Target, a bacteriophage related protein: MAEMLQGKNKVLLFRLLNESTNEAAKLVFQTEHTFSYSRALDRIITKDGTIVKVGELESEVSIEAIQSKDDPVREMLESAVKKGEKIELWEVTVDESLKEGDKYPAVYAQGYLDSWESAANAEEQATVSSNFIVELEPQVGMATLTTEQEEAVQYVFQDTVVEEGSVNE

Starting nanobody (VHH), numbered sequentially along the chain: EVQLVESGGGLVQPGGSLTLSCAASGSIPSLSPMAWYRQAPGKKRELVAGITYDGGTKYADSVKGRFTISRDNAKNSVYLQMNSLRAEDTAVYYCAVSDIFEGDKLHWGQGTLVTVSS

All structures and outcomes described here were predicted by computation, and none was measured in an experiment.

## Mutant 1: F101→L and D104→S

The binder swaps F101→L and D104→S, both in CDR3, came out behind the starting design in the prediction. The start therefore remained the reference, meaning the best design so far, on which each mutant was built and against which it was judged.

Binder F101 had rested against target A106, Y108, Q139, V140, G141 and A143, with a main-chain hydrogen bond to the backbone of T144. Binder D104 had formed a salt bridge with target R15. Leucine offers less surface than a phenyl ring and serine has no charge, so either swap could have been costly. The mutant could not be placed reliably on the target, leaving its new contacts unknown.

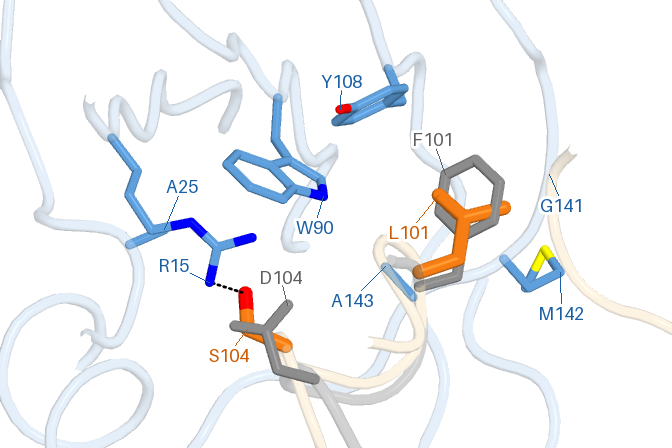
F101→L and D104→S near target R15, Y108, G141 and A143, with old side chains in gray, new ones in orange and target residues in blue. Each close-up shows one of several predicted models, with close polar atoms joined by dashes; some don't hold up in repeat predictions, and the text doesn't count them.

## Mutant 2: G103→Y

Predicted affinity decreased with the single CDR3 swap G103→Y, and it was dropped. The glycine had only grazed target T144, and the tyrosine version had no dependable pose. A large, rigid ring may not have fitted between the loop and the target, although no modelled contact confirmed this.

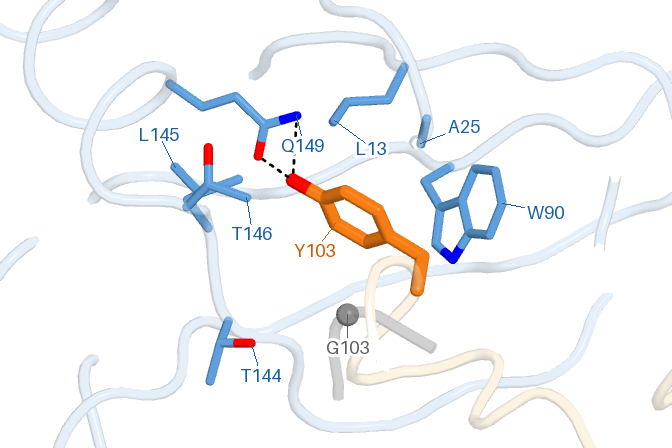
G103→Y with target W90, T144, L145 and T146.

## Mutant 3: D54→F

In CDR2, D54→F also came out behind in the prediction, so the aspartate stayed. It had lain against target K86 and formed a salt bridge with it, while sitting near the like charge of target E135. Phenylalanine removed both the attraction and the possible repulsion, and no convincing complex emerged. The likely reading was that this charged patch suited a partner for the lysine better than a hydrophobic ring.

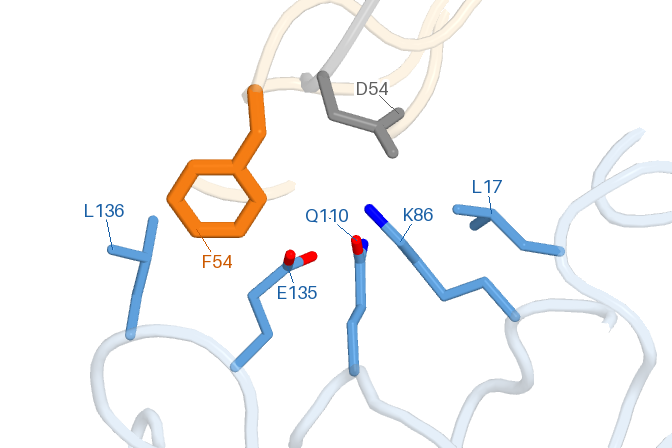
D54→F with target K86, E135 and L136.

## Mutant 4: D54→H and I100→L

Pairing D54→H in CDR2 with I100→L in CDR3 decreased predicted affinity, and neither was kept. Histidine lacked the negative charge that had paired with target K86. Binder I100 had leaned on target Y108 and hydrogen-bonded through its backbone to target W90. Leucine is equally hydrophobic but branches differently, which might have shifted that fit. With no trustworthy pose for the mutant, the loss could not be assigned to either swap.

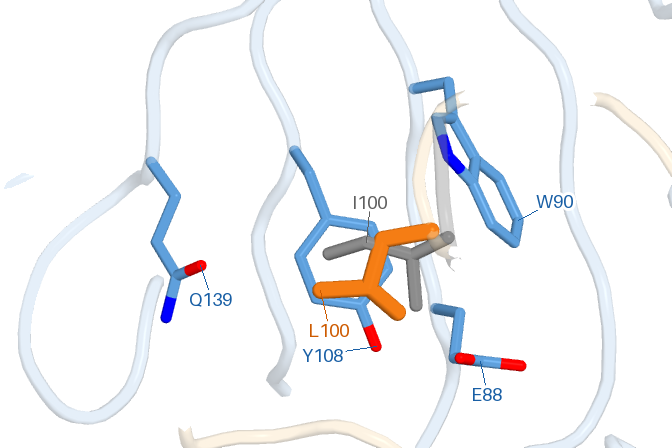
I100→L with target E88, W90, Y108 and Q139.

## Mutant 5: L31→Y and G103→I

The mutant carrying L31→Y in CDR1 and G103→I in CDR3 came out ahead in the prediction and became the reference.

Binder L31 had contacted target Y108, Q110 and Q139. The tyrosine gave up Y108, kept the glutamines and reached L136. It also hydrogen-bonded to the backbone of target E137 and, through its own backbone, to Q110. At binder position 103, isoleucine settled against target W90 and A143, and the faint touch on T144 became a hydrogen bond between backbones. Given the earlier result with tyrosine there, the site appeared to suit a medium-sized aliphatic side chain.

Elsewhere, binder P33 met target S20, binder A35 met target T21, and binder Y37 hydrogen-bonded to the T21 backbone. Binder S30 lost its hydrogen bonds to target Q139, and binder E102 its salt bridge to target K103. Both swaps were carried forward, but neither could be credited separately.

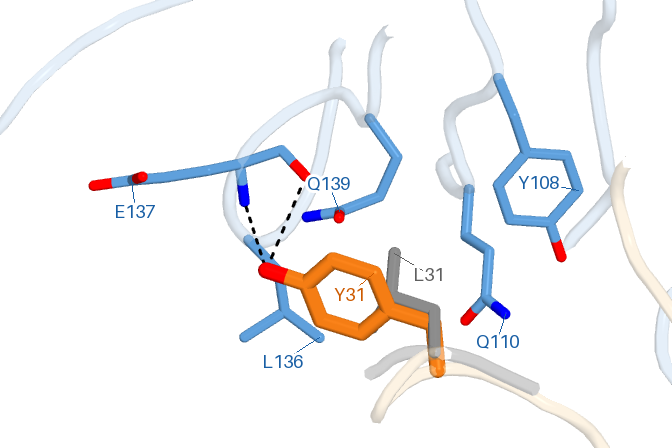
L31→Y with target Y108, Q110, L136, E137 and Q139.

## Mutant 6: T57→Y

The CDR2 swap T57→Y left predicted affinity about level and was not adopted. Threonine had made no lasting contact with the target, and the much larger tyrosine only brushed target N18. The position seemed too peripheral for the added ring to matter.

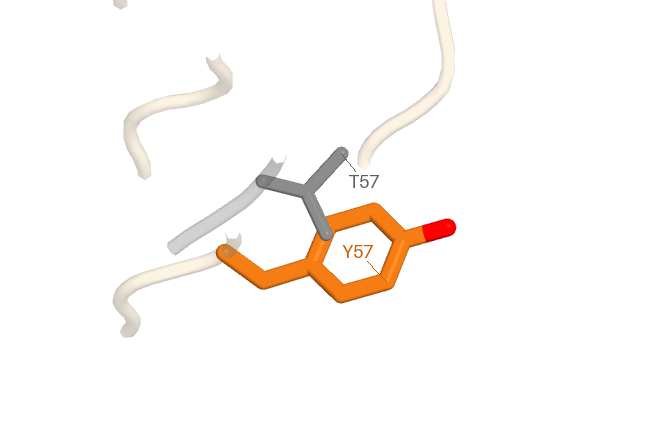
T57→Y, with no target residue close enough to be drawn.

## Mutant 7: D104→E

With D104→E in CDR3, the design came out behind in the prediction, and the reference kept its aspartate. In that reference, binder D104 formed the salt bridge with target R15, sat against A24, and hydrogen-bonded to Q149 and the backbone of A25. Glutamate preserved the charge and added just one methylene group, yet gave no reliable pose. This suggested that charge alone was insufficient, and that the carboxylate had to sit at aspartate's shorter reach to satisfy these partners together.

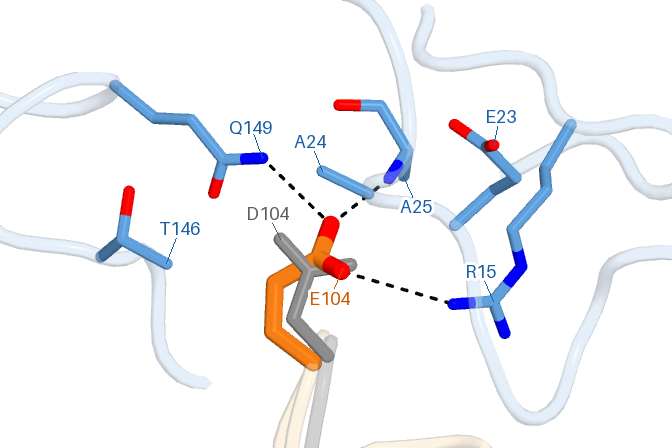
D104→E with target R15, A24, A25 and Q149.

## Mutant 8: S32→D

Swapping S32→D in CDR1 increased predicted affinity, and this mutant took over as the reference. Serine had had no consistent partner, whereas aspartate formed a hydrogen bond with target Q110. A carboxylate reaches farther than a serine hydroxyl and readily accepts a hydrogen bond from a glutamine amide. Because the swap was made alone, the gain belonged to it, and the new bond was the most plausible cause.

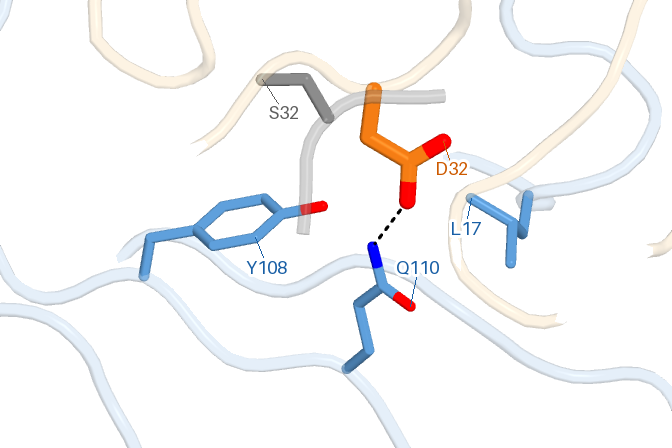
S32→D with target L17, Y108 and Q110.

## Mutant 9: D54→Q and K58→H

Together, the CDR2 swaps D54→Q and K58→H came out behind in the prediction and were set aside. The salt bridges from binder D54 to target K86 and from binder K58 to target E19 both disappeared. In their place, the glutamine rested on target L136 and the histidine on target N18.

Farther away, binder Y37 gained packing against target T21, while binder I103 lost its backbone hydrogen bond to target T144. The new packing, along with any relief from the negative charge of target E135, apparently did not repay these losses. The share of each swap remained unresolved.

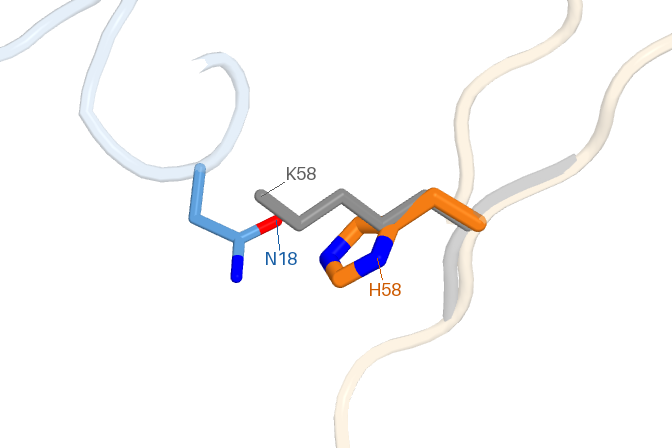
K58→H beside target N18, with the old binder laid onto the new pose.

## Mutant 10: P33→Y and D104→F

When P33→Y in CDR1 was combined with D104→F in CDR3, predicted affinity decreased sharply, and the reference stood. Binder P33 had fitted against target S20 and T21. Binder D104 had held its polar links to target R15, A25 and Q149 while lying against A24, A25 and T146. No credible binding mode was found for the mutant. Phenylalanine could supply none of the carboxylate's polar bonds, and tyrosine replaced a compact residue that restrains the backbone, so both swaps may have contributed.

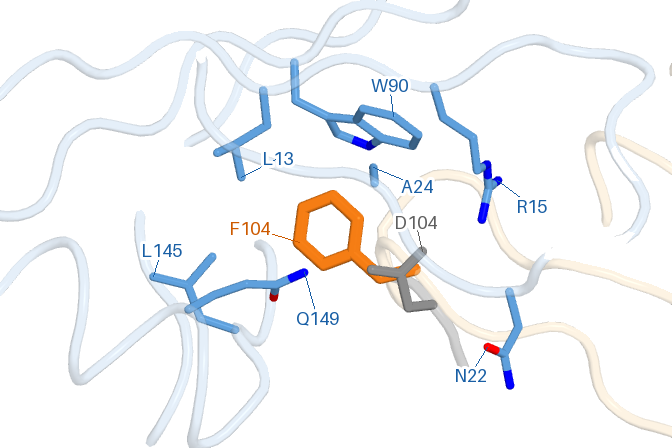
D104→F with target R15, A24, W90 and Q149.

## Mutant 11: Y53→F and D104→T

Y53→F in CDR2 with D104→T in CDR3 came out far behind in the prediction, and both were discarded. Binder Y53 had made only glancing contact with target L136, and the swap merely removed its hydroxyl. Threonine at binder position 104, by contrast, could not form the salt bridge with target R15. That made it the likelier cause, though the swaps were not separated and the mutant's placement was too uncertain to inspect.

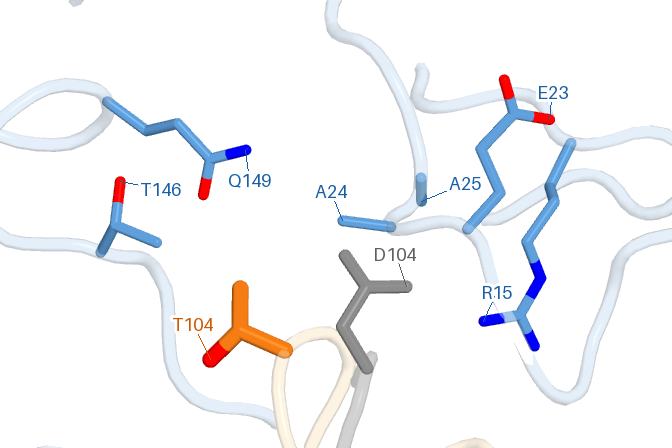
D104→T with target R15, A25, T146 and Q149.

## Mutant 12: P29→H

The CDR1 swap P29→H finished roughly even with the reference in the prediction, so the reference did not change. Proline and histidine alike only skimmed target Q139. The position tolerated a very different side chain, probably because little of the interface depended on it.

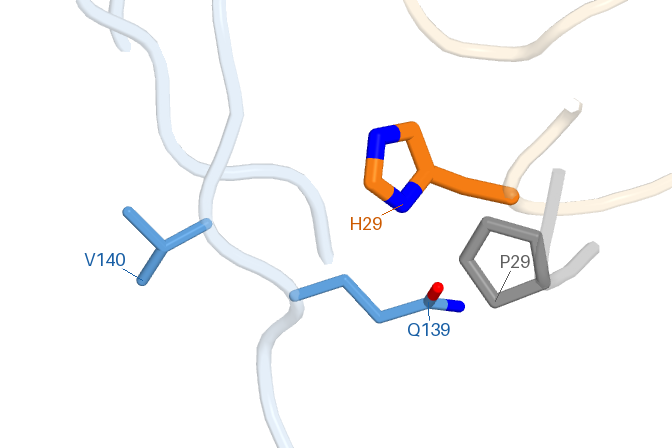
P29→H with target Q139 and V140.

## Mutant 13: F101→R

On its own, F101→R in CDR3 produced a large decrease in predicted affinity and was not kept. The phenylalanine had covered target A106, Y108 and the strand from Q139 to A143, with its backbone bonded to that of T144. Arginine yielded no well-defined complex. A flexible, charged side chain is costly to bury and was probably a poor substitute for a nonpolar ring on this largely hydrophobic surface.

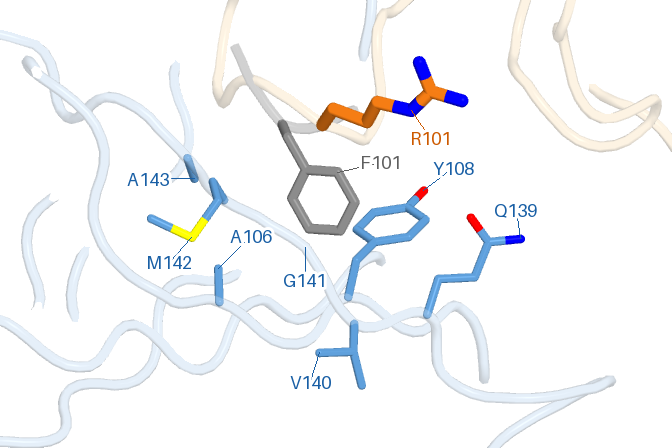
F101→R with target A106, Y108 and Q139 through A143.

## Mutant 14: D32→F and D104→Y

The combination of D32→F in CDR1 and D104→Y in CDR3 fell far behind in the prediction, leaving the reference in place. Binder D32 had hydrogen-bonded to target Q110, and binder D104 had tied together target R15, A25 and Q149. Each swap put a bulky ring where a small carboxylate had served polar partners. Lost bonds and crowding were both plausible explanations, but the mutant had no settled pose in which to check them.

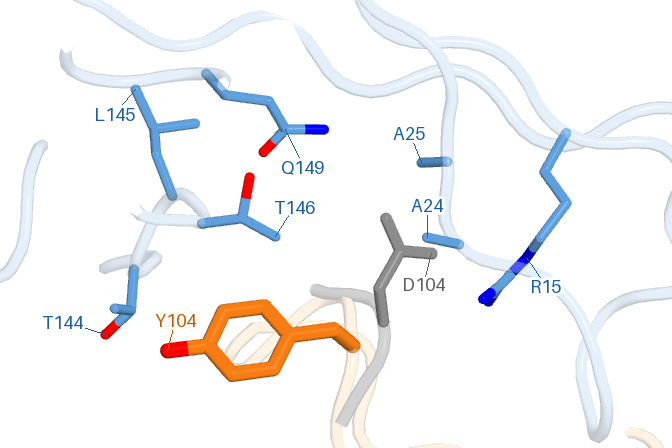
D104→Y with target R15, A24, A25, T146 and Q149.

## Mutant 15: P29→H and L106→F

P29→H in CDR1, this time joined by L106→F in CDR3, increased predicted affinity, and both entered the reference. Binder L106 had made no stable contact, whereas the phenylalanine lay against target T21. At binder position 29, a light touch on target Q139 gave way to equally light ones on G141 and M142.

Since P29→H alone had been neutral on the same reference, the gain most likely came from L106→F, whose broad ring could reach the threonine. A joint effect was not excluded, because L106→F was never tried alone.

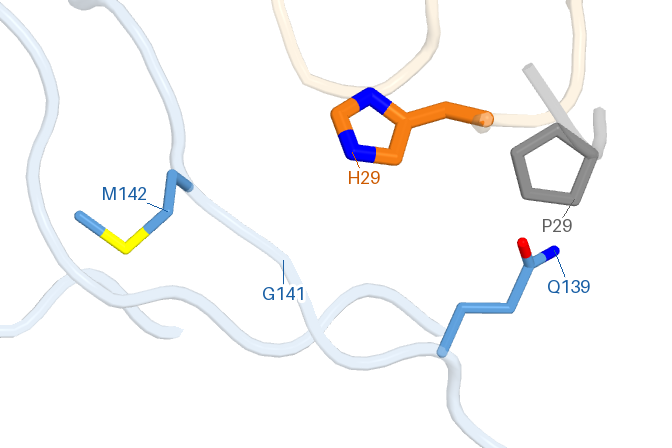
P29→H with target Q139, G141 and M142.

## Mutant 16: T52→M and F101→I

With T52→M in CDR2 and F101→I in CDR3, predicted affinity decreased steeply, and neither swap was retained. Binder T52 had sat against target L17, while binder F101 had spanned target A106 to Y108 and Q139 to A143. The mutant could not be positioned with confidence. In line with the leucine and arginine mutants, isoleucine may have lacked the ring's broad, flat face, but the longer methionine could also have interfered.

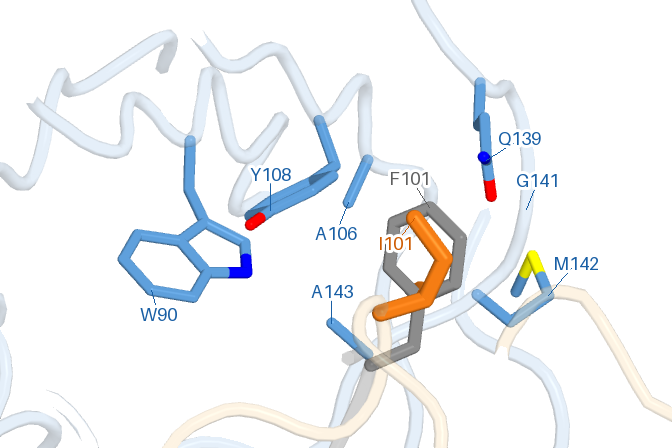
F101→I with target A106, Y108, Q139, G141 and A143.

## The final design

Mutant 15 was the best of the series and came out far ahead of the start in the prediction. It carried P29→H, L31→Y, S32→D, G103→I and L106→F, and its interface was modelled with moderate confidence.

Final sequence: EVQLVESGGGLVQPGGSLTLSCAASGSIHSYDPMAWYRQAPGKKRELVAGITYDGGTKYADSVKGRFTISRDNAKNSVYLQMNSLRAEDTAVYYCAVSDIFEIDKFHWGQGTLVTVSS

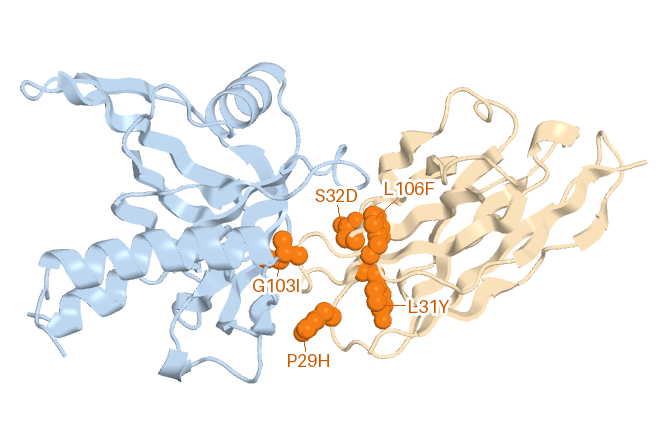
The whole final complex, with the target in pale blue, the binder in pale orange and side chains that differ from the start as orange spheres.

## What the predictions favored

The predictions favored an interface built around CDR3. They preferred phenylalanine at binder position 101, over target Y108 and the Q139 to A143 strand, and aspartate at 104, facing target R15, A25 and Q149. Binder I100 and I103 added aliphatic contact with target Y108 and W90 respectively, and the backbones of binder F101 and I103 both bonded to target T144. An aromatic residue at binder position 106 extended the contact to target T21, which binder P33 and framework Y37 also engaged.

Around that core, the favored design matched polar partners: binder D32 with target Q110, despite the like charge of nearby target E88, binder D54 with target K86, and binder K58 with target E19. Binder T52 rested on target L17, and binder S30 again hydrogen-bonded to target Q139. The case for binder Y31 was less certain, since it arrived with I103 and its early contacts were not among those of the final interface. Binder positions 29 and 57 were indifferent to the single swaps tried.

The predictions argued against arginine at binder position 101, tyrosine at 103, loss of the negative charge at 54, and even a one-carbon extension at 104. Aliphatic residues at 101 and uncharged ones at 104 were tried only alongside other swaps, but every such mutant came out behind. Overall, the predictions favored keeping F101, D104 and the CDR2 salt bridges intact while adding contacts from nearby positions that had made few or none.